The target, a SpoIIAA-like protein from Leptospira: MIIFQCPTAVTEYQEDKKIVVLTQTGKNTGASLRDSLDKGVEALIQNKAVKWLSDNRNMGTHTAEDVEWVNNDWTPRAIKAGWKKWALVQPQSALSAMSEKNLVDFFATNGIEVKIFETPEEGFKWLESV

The starting binder, a nanobody: QVQLVESGGGLVQPGGSLRLSCAASGITFSIPQYGWYRQAPGKQRELVARSFGGVITDYADSVKGRFTISRDNDKSTVYLQMNSLKPEDTAVYYCNIVGTGYDTWDYRPSWGQGTQVTVSS

Folding the sequences together gives this model.
């Protein structure tokens, strides 16, 4: 079920799988970024869900202000909301190996297992197995 | 480049208090995750206190109710208030910060060199 939609983002809750899905297309920034992410957290809380898939294959850049808000405001709220599993779908070379390790380690320290995939199908397969 | 300098350690009697400071340089935004770890001689480094955005705060069971972690973003400084100190709190205390506030999604950890806390009669 689509719970938020704008030109740059679609947030869905897949009730049968209990997975929040965020698809970003182009530059999802400012109000649209915040709304797309906050609707996802609402779905985590309302459904007592713990699984999130981000499809970032066609995502554009974010501003420094966006990054600061996500890291300092949104992420702590999402963790407190019960987020435990993150399938991150992105292009093959989106992050260096060290950046991937740092990201995985950071989220693991906060109780979130992260795995990185090139396709949503692989991400869903993993999330459904855990 | 993020650099962390701890201070405020020293020798204190049991039941006493200390306030550790961790001054961060090279940070351009708020400090999203910050923590204090400690390492006693011959032991592994262990978590003492950690906060994420001031919203999520974790303390080791051995320090709950006695230690308080906080930050001052205007001064880019993280604190650990340590009250009711015990001999078993004796260790080198390390500051840890994750996240740089750059315009990238950087979760690089930074560590200080540590400050000694000694609790003895």
């Amino acid at each position: 079920m689509i719970i938020f939609q704008c030109p740059t983002a679609v947030t869905e809750y897949q009730e049968d799988k209990k997975i929040v899905v965020l698809t970003q297309t182009g530059k999802n920034t400012g109000a649209s970024l915040r709304d797309s992410l906050d609707k996802g957290v609402e779905a985590l809380i309302q459904n007592k869900a713990v699984k999130w898939l981000s499809d970032n294959r066609n995502m554009g850049t974010h501003t420094a202000e966006d990054v600061e808000w996500v890291n300092n405001d949104w992420t702590p709220r999402a963790i407190k909301a019960g987020w435990k599993k993150w399938a991150l779908v992105q292009p093959q070379s989106a992050l260096s190996a060290m950046s991937e390790k740092n990201l995985v380690d950071f989220f693991a320290t906060n109780g979130i297992e992260v795995k990185i995939f090139e396709t949503p199908e692989e991400g869903f397969k993993w999330l459904e197995s855990v | 480049q993020v650099q962390l300098v701890e201070s405020g350690g020293g020798l204190v009697q049991p039941g006493g208090s200390l306030r550790l400071s961790c001054a961060a340089s090279g940070i351009t935004f708020s400090i999203p995750q910050y923590g204090w770890y400690r390492q006693a001689p011959g032991k592994q480094r262990e978590l003492v206190a950690r906060s994420f955005g001031g919203v999520i705060t974790d303390y080791a069971d051995s320090v709950k109710g006695r230690f308080t972690i906080s930050r001052d973003n205007d001064k880019s400084t993280v604190y650990l208030q340590m009250n009711s100190l015990k001999p078993e709190d004796t260790a080198v205390y390390y500051c840890n910060i994750v996240g740089t506030g750059y315009d990238t999604w950087d979760y690089r950890p930074s560590w200080g060199q540590g400050t000694q806390v000694t609790v003895s009669s």

The site lay mostly on target helices, with hydrophobic side chains (Val70, Pro76, Ile79, Leu103, Phe106, Phe107) among polar ones (His62, Glu68, Asn71, Asn110). Residues are numbered sequentially along each chain, not by an antibody scheme. All structures and binding effects here were computed rather than measured, and may be mistaken. Each candidate was compared with the parent sequence, the best design up to that point.

The first candidate changed the binder's Ser30 to Tyr, Phe52 to Asp and Gly53 to Ala. Ser30 had hydrogen-bonded to target Glu68, Phe52 had covered a target patch including Pro76, Ile79 and Phe106, and Gly53 had made little contact. Honestly, the mutant looked like a big step backward in the prediction. No reliable pose emerged, though a charged Asp probably suited that greasy patch poorly.

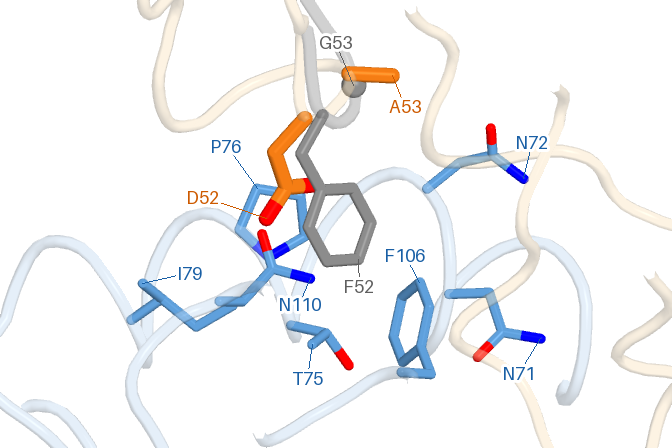
Phe52 to Asp and Gly53 to Ala on the parent pose, with old side chains gray, new ones orange, and target residues including Pro76, Ile79 and Phe106 blue. Only one of the repeated predictions is pictured each time, with dashes for its possible hydrogen bonds; the text follows the consensus of the predictions, so the two can differ.

Next came Pro32 to Ile, Gln33 to Leu and Val55 to Ile. On the target, Pro32 had touched Asn71 and Asn72, Gln33 had met Phe106 and hydrogen-bonded to Asn110, and Val55 had rested on Pro76. The variant's predicted grip was far looser than before. Without a dependable pose, no single mutation could be blamed.

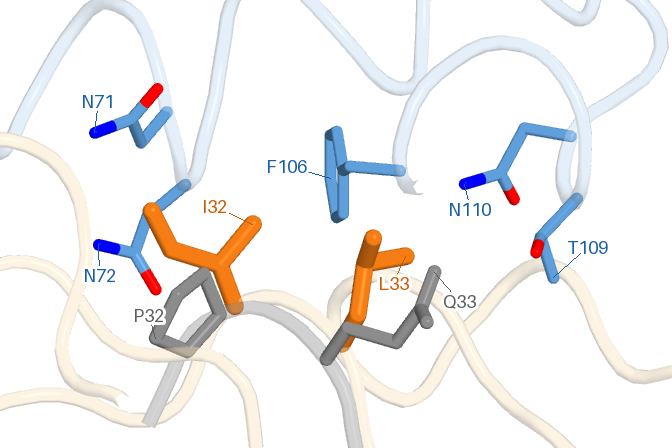
Gln33 to Leu and Pro32 to Ile on the parent pose, near target Asn71, Phe106 and Asn110.

Another candidate combined Gly53 to Leu, Tyr107 to Arg and Arg108 to Ile. Only the binder's Tyr107 had been well engaged, hydrogen-bonding to target Asn71 and lying against target Leu103, Phe106 and Phe107. Edited this way, the binder was predicted to bind much less strongly. It could not be placed confidently, perhaps because a charge had replaced a ring among hydrophobic neighbors.

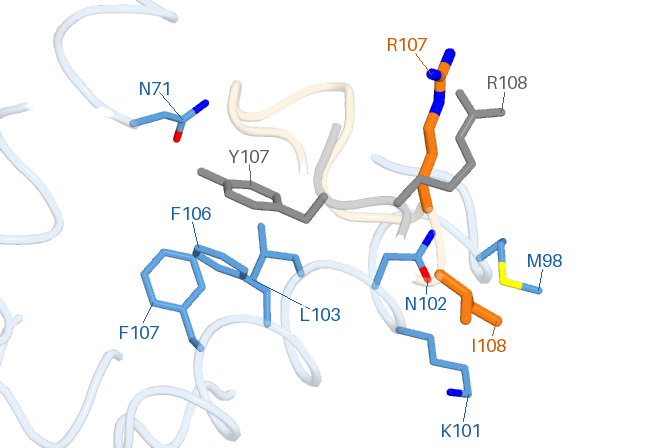
Tyr107 to Arg and Arg108 to Ile on the parent pose, near target Asn102, Leu103 and Phe106.

Tyr107 to His altered the same ring, alongside Ser30 to Asp, at the hydrogen bond with target Glu68, and Pro109 to Leu, which had only grazed target Asn102 as proline. With these mutations made, the binder was expected to grip far more loosely than the parent sequence. The pose was uncertain, but Asp may have repelled Glu68, and His offered less hydrophobic surface.

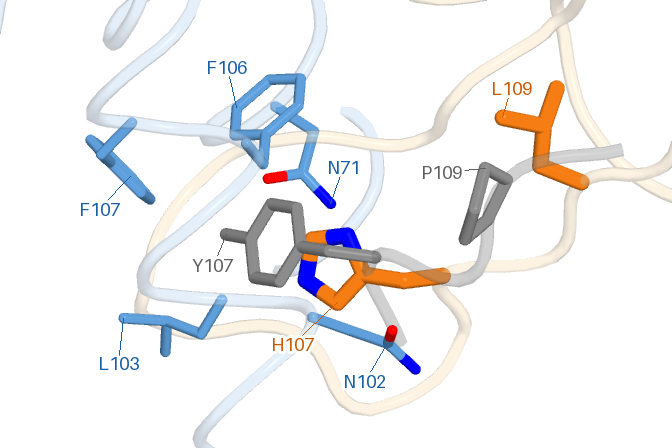
Tyr107 to His and Pro109 to Leu on the parent pose, near target Asn71, Asn102 and Phe106.

Then came Pro32 to Ile, Trp105 to Phe and Tyr107 to Phe. Pro32 and Tyr107 had both contacted target Asn71, while Trp105 had lain against target His62, Val67 and Val70. This form performed better than the parent sequence in the prediction, and replaced it.

The binder's Phe105 now reached target Trp74, Trp86, Leu103 and Phe107, suggesting that the smaller ring fitted a hydrophobic pocket. Binder Phe107 kept its aromatic neighbors but lost the hydrogen bond to Asn71, which instead bonded to binder Thr100 and the Phe105 backbone. Ile32 kept proline's partners. The three mutations shared the credit.

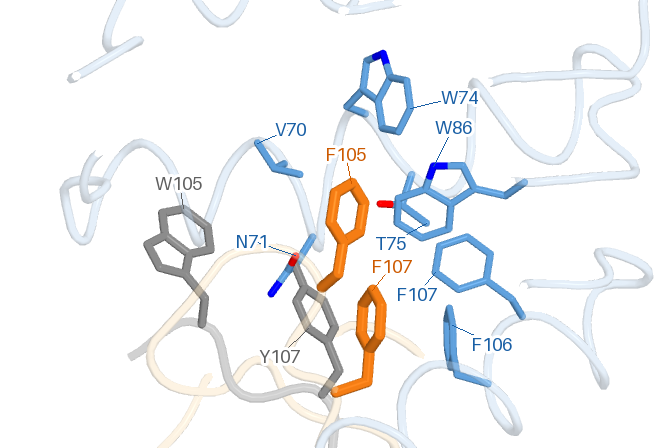
Trp105 to Phe and Tyr107 to Phe, overlaid in the candidate's pose, near target Trp74, Trp86 and Phe106.

That parent received Gly53 to Leu, Ile56 to Pro and Thr100 to Asp. Gly53 had been peripheral, Ile56 had leaned on target Pro76 and Ile79, and Thr100 had bonded to target Asn71. The modelled mutant looked like a large step backward. No trustworthy pose remained, possibly because removing a glycine and adding a proline strained the CDR2 loop.

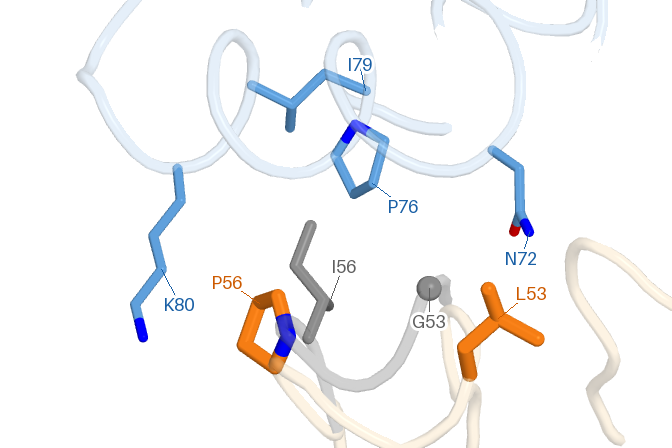
Gly53 to Leu and Ile56 to Pro on the parent pose, near target Pro76, Ile79 and Lys80.

The next candidate carried Thr100 to Ile, Asp103 to Ile and Thr104 to Ser, all in CDR3. The first two positions had hydrogen-bonded to target Asn71, Asp103 also to His62, and Thr104 had touched target His62, Val67 and Val70. The predicted grip was about as tight as before, so the parent stayed. Ile100 settled against Val67 and Asn71, while the other two nearly lost contact. New packing may have offset the lost hydrogen bonds.

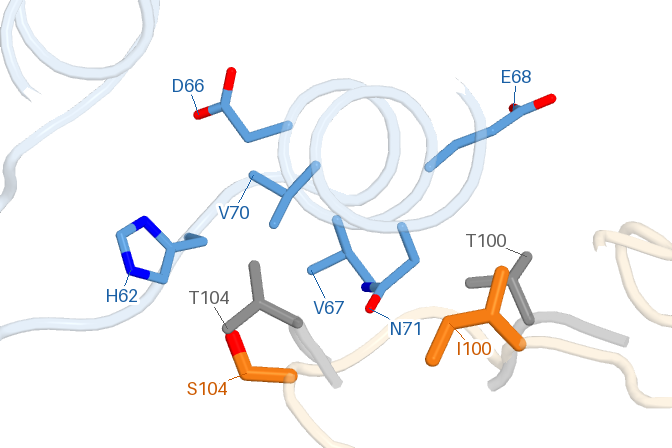
Thr104 to Ser and Thr100 to Ile, near target His62, Val67 and Asn71.

Ile32 to Asn, Phe52 to Ile and Phe105 to Tyr followed. Ile32 had touched target Asn71 and Asn72, Phe52 had covered the Pro76 patch, and Phe105 had occupied the pocket. So edited, the binder was predicted to bind far less strongly. Tyr105 hydrogen-bonded to target Asn56 but lost target Val70, Trp74 and Phe107, and the other two positions also shed contacts. The pocket may have accommodated a hydroxyl poorly.

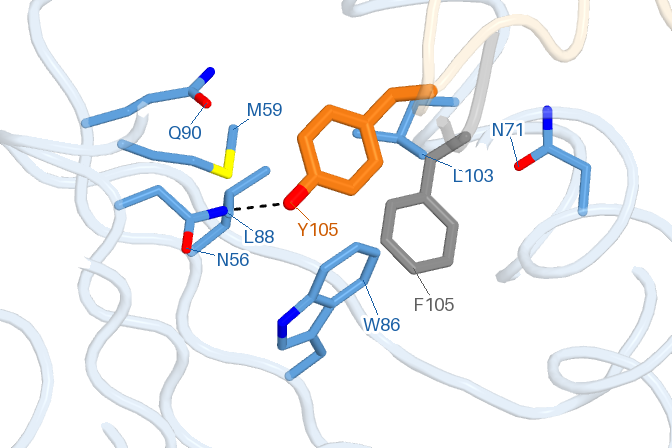
Phe105 to Tyr, near target Asn56, Trp86 and Leu103.

Another candidate made Ser30 to Thr, Thr104 to Ser and Phe105 to Trp, at residues that had met target Glu68, the surface around Val67, and the pocket, respectively. Once these were made, the binder was expected to hold much more loosely than its parent. Thr30 lost the hydrogen bond and Ser104 kept only Val67. Trp105 touched target Trp86, Leu95 and Leu103 but not Trp74 or Phe107, so its larger ring was perhaps an awkward fit.

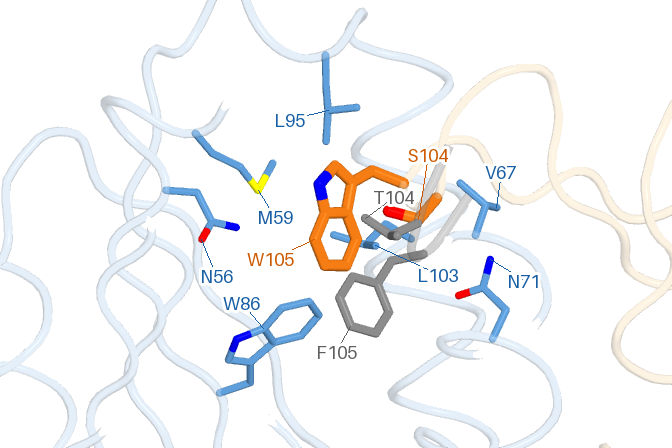
Phe105 to Trp and Thr104 to Ser, near target Val67, Trp86 and Leu95.

Next were Ser30 to His, Thr100 to Gln and Gly101 to Glu. Ser30 and Thr100 had hydrogen-bonded to target Glu68 and Asn71, and Gly101 had brushed target Val67. This form's computed performance was far worse than the parent's. Both hydrogen bonds vanished, Glu101 found no steady partner, and binder Thr104 left target His62 and Val67. The longer side chains probably could not reproduce the short hydroxyls' geometry.

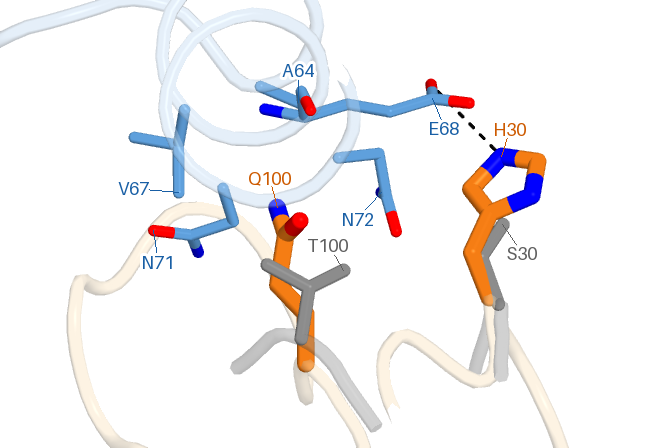
Thr100 to Gln and Ser30 to His, near target Val67, Glu68 and Asn71.

Ile56 to Met came with Gly101 to Asn and Asp106 to Leu. Ile56 had sat on target Pro76 and Ile79, while the others had scarcely reached the target. Honestly, the prediction made this look like a major step backward. No convincing pose was available to explain why.

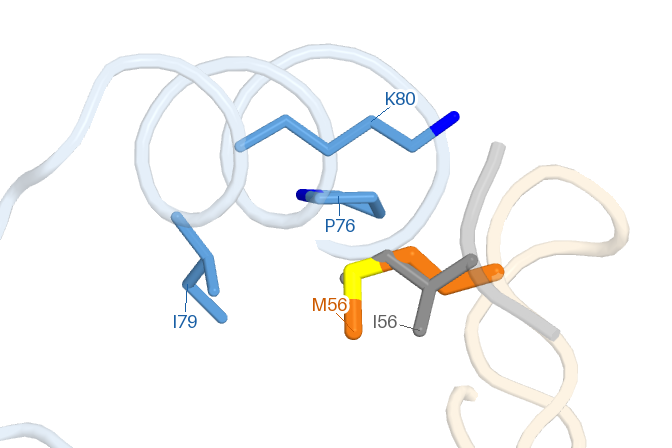
Ile56 to Met, near target Pro76, Ile79 and Lys80.

Then came Val55 to Ile, Thr104 to Ile and Phe107 to Ser. Val55 had met target Pro76 and Lys80, Thr104 the Val67 surface, and binder Phe107 the target's Asn71, Phe106 and Phe107. The variant's modelled grip was much looser than before. Its pose was unresolved, but losing the aromatic ring was a plausible cause.

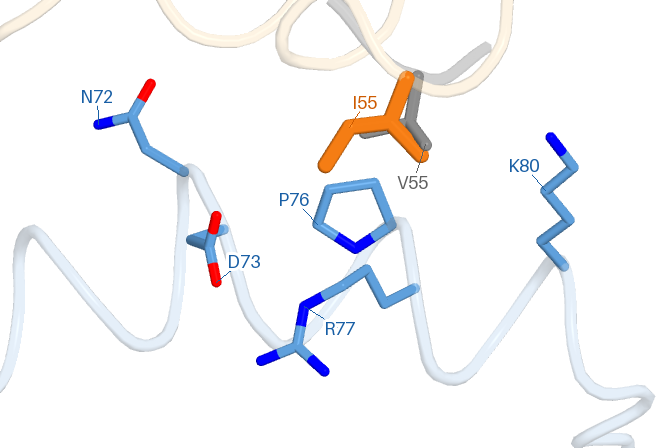
Val55 to Ile, near target Pro76 and Lys80.

Another candidate joined Phe52 to Ile, Gly101 to Asn and Tyr102 to Trp. Phe52 had covered the Pro76 patch, while the other two had only skimmed target Val67. With these mutations, the binder was predicted to bind more strongly, and it became the parent sequence.

The pose shifted. Trp102 lay against target Val67, Val70 and Phe107 and hydrogen-bonded to Asn71, which also gained binder Ser30 as a partner while losing Thr100. Ile52 kept target Pro76 and Phe106, and Asn101 had no steady contact. Tryptophan's broad ring and hydrogen-bond donor plausibly suited this mixed surface, though it was never tested alone.

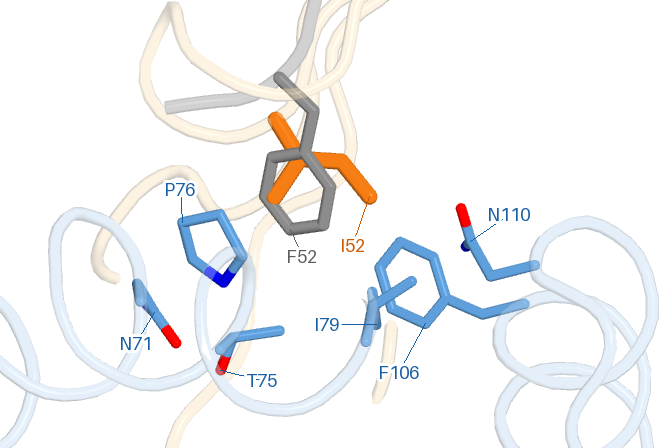
Phe52 to Ile, near target Pro76, Ile79 and Phe106.

That parent received Ile31 to Leu, Ile52 to Val and Asp103 to Glu. Ile31 had made little contact, Ile52 had touched target Pro76 and Phe106, and Asp103 had bonded to both the backbone and side chain of target His62. The resulting binder was expected to grip more loosely than its parent. Leu31 stayed peripheral, Val52 hardly reached the target, and Glu103 lost the side-chain bond, suggesting that it was too long.

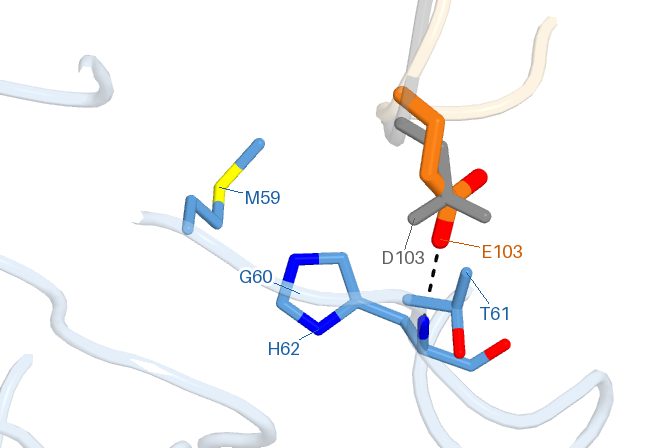
Asp103 to Glu, near target Thr61 and His62.

Next came Tyr34 to Arg, Val55 to Ile and Thr100 to Ser. Tyr34 had lacked a steady contact, Val55 had touched target Pro76 and Lys80, and Thr100 had by now only grazed target Val67 and Asn71. This form was predicted to perform better than the parent sequence, and was kept.

Ser100 hydrogen-bonded to Asn71, Ile55 stayed on Pro76, and binder Arg50 gained a bond to target Thr109, although Ile52 lost its packing. The added hydrogen bonds may have helped. Arg34 made no steady contact, leaving its role unexplained.

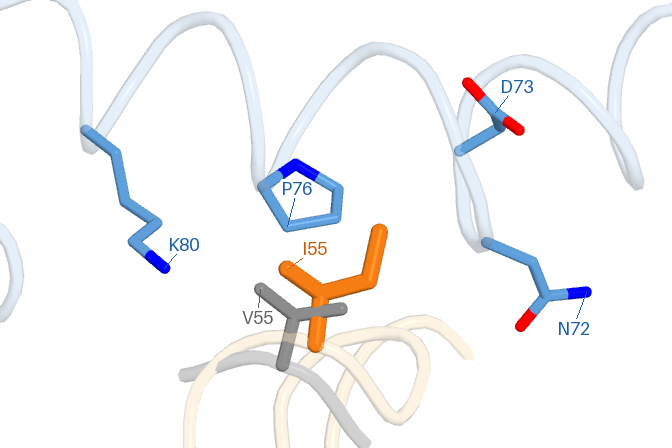
Val55 to Ile, near target Asn72, Pro76 and Lys80.

That candidate was the best overall, with a confident modelled interface and far better predicted binding than the start: QVQLVESGGGLVQPGGSLRLSCAASGITFSIIQRGWYRQAPGKQRELVARSIGGIITDYADSVKGRFTISRDNDKSTVYLQMNSLKPEDTAVYYCNIVGSNWDTFDFRPSWGQGTQVTVSS

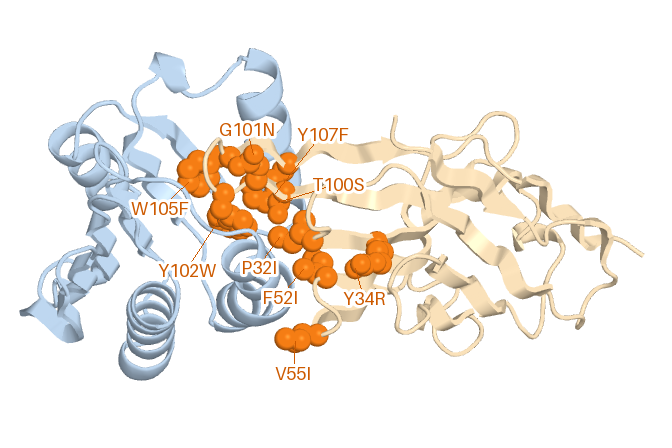
The final complex, with the target pale blue, the binder pale orange and side chains that differ from the start as orange spheres.

For this target, the predictions favored an interface built on CDR3 aromatics: Trp102 against target Val70 and Phe107, Phe105 in the pocket by target Trp86 and Leu103, and binder Phe107 beside target Phe106. Around them, they favored short polar side chains, with Ser30 and Ser100 bonding to target Asn71, Ser30 also to Glu68, and Asp103 to His62. Branched hydrophobic residues completed the surface, Ile32 on target Phe106 and Ile55 and Ile56 on target Pro76, while binder Arg50 bonded to target Thr109 and Asn110.

The predictions disfavored candidates with Tyr or Trp at binder position 105, Arg, His or Ser at 107, Asp at 52, or replacements for Ser30 or Ile56. Because the mutations always came in groups, each of these preferences remains an inference.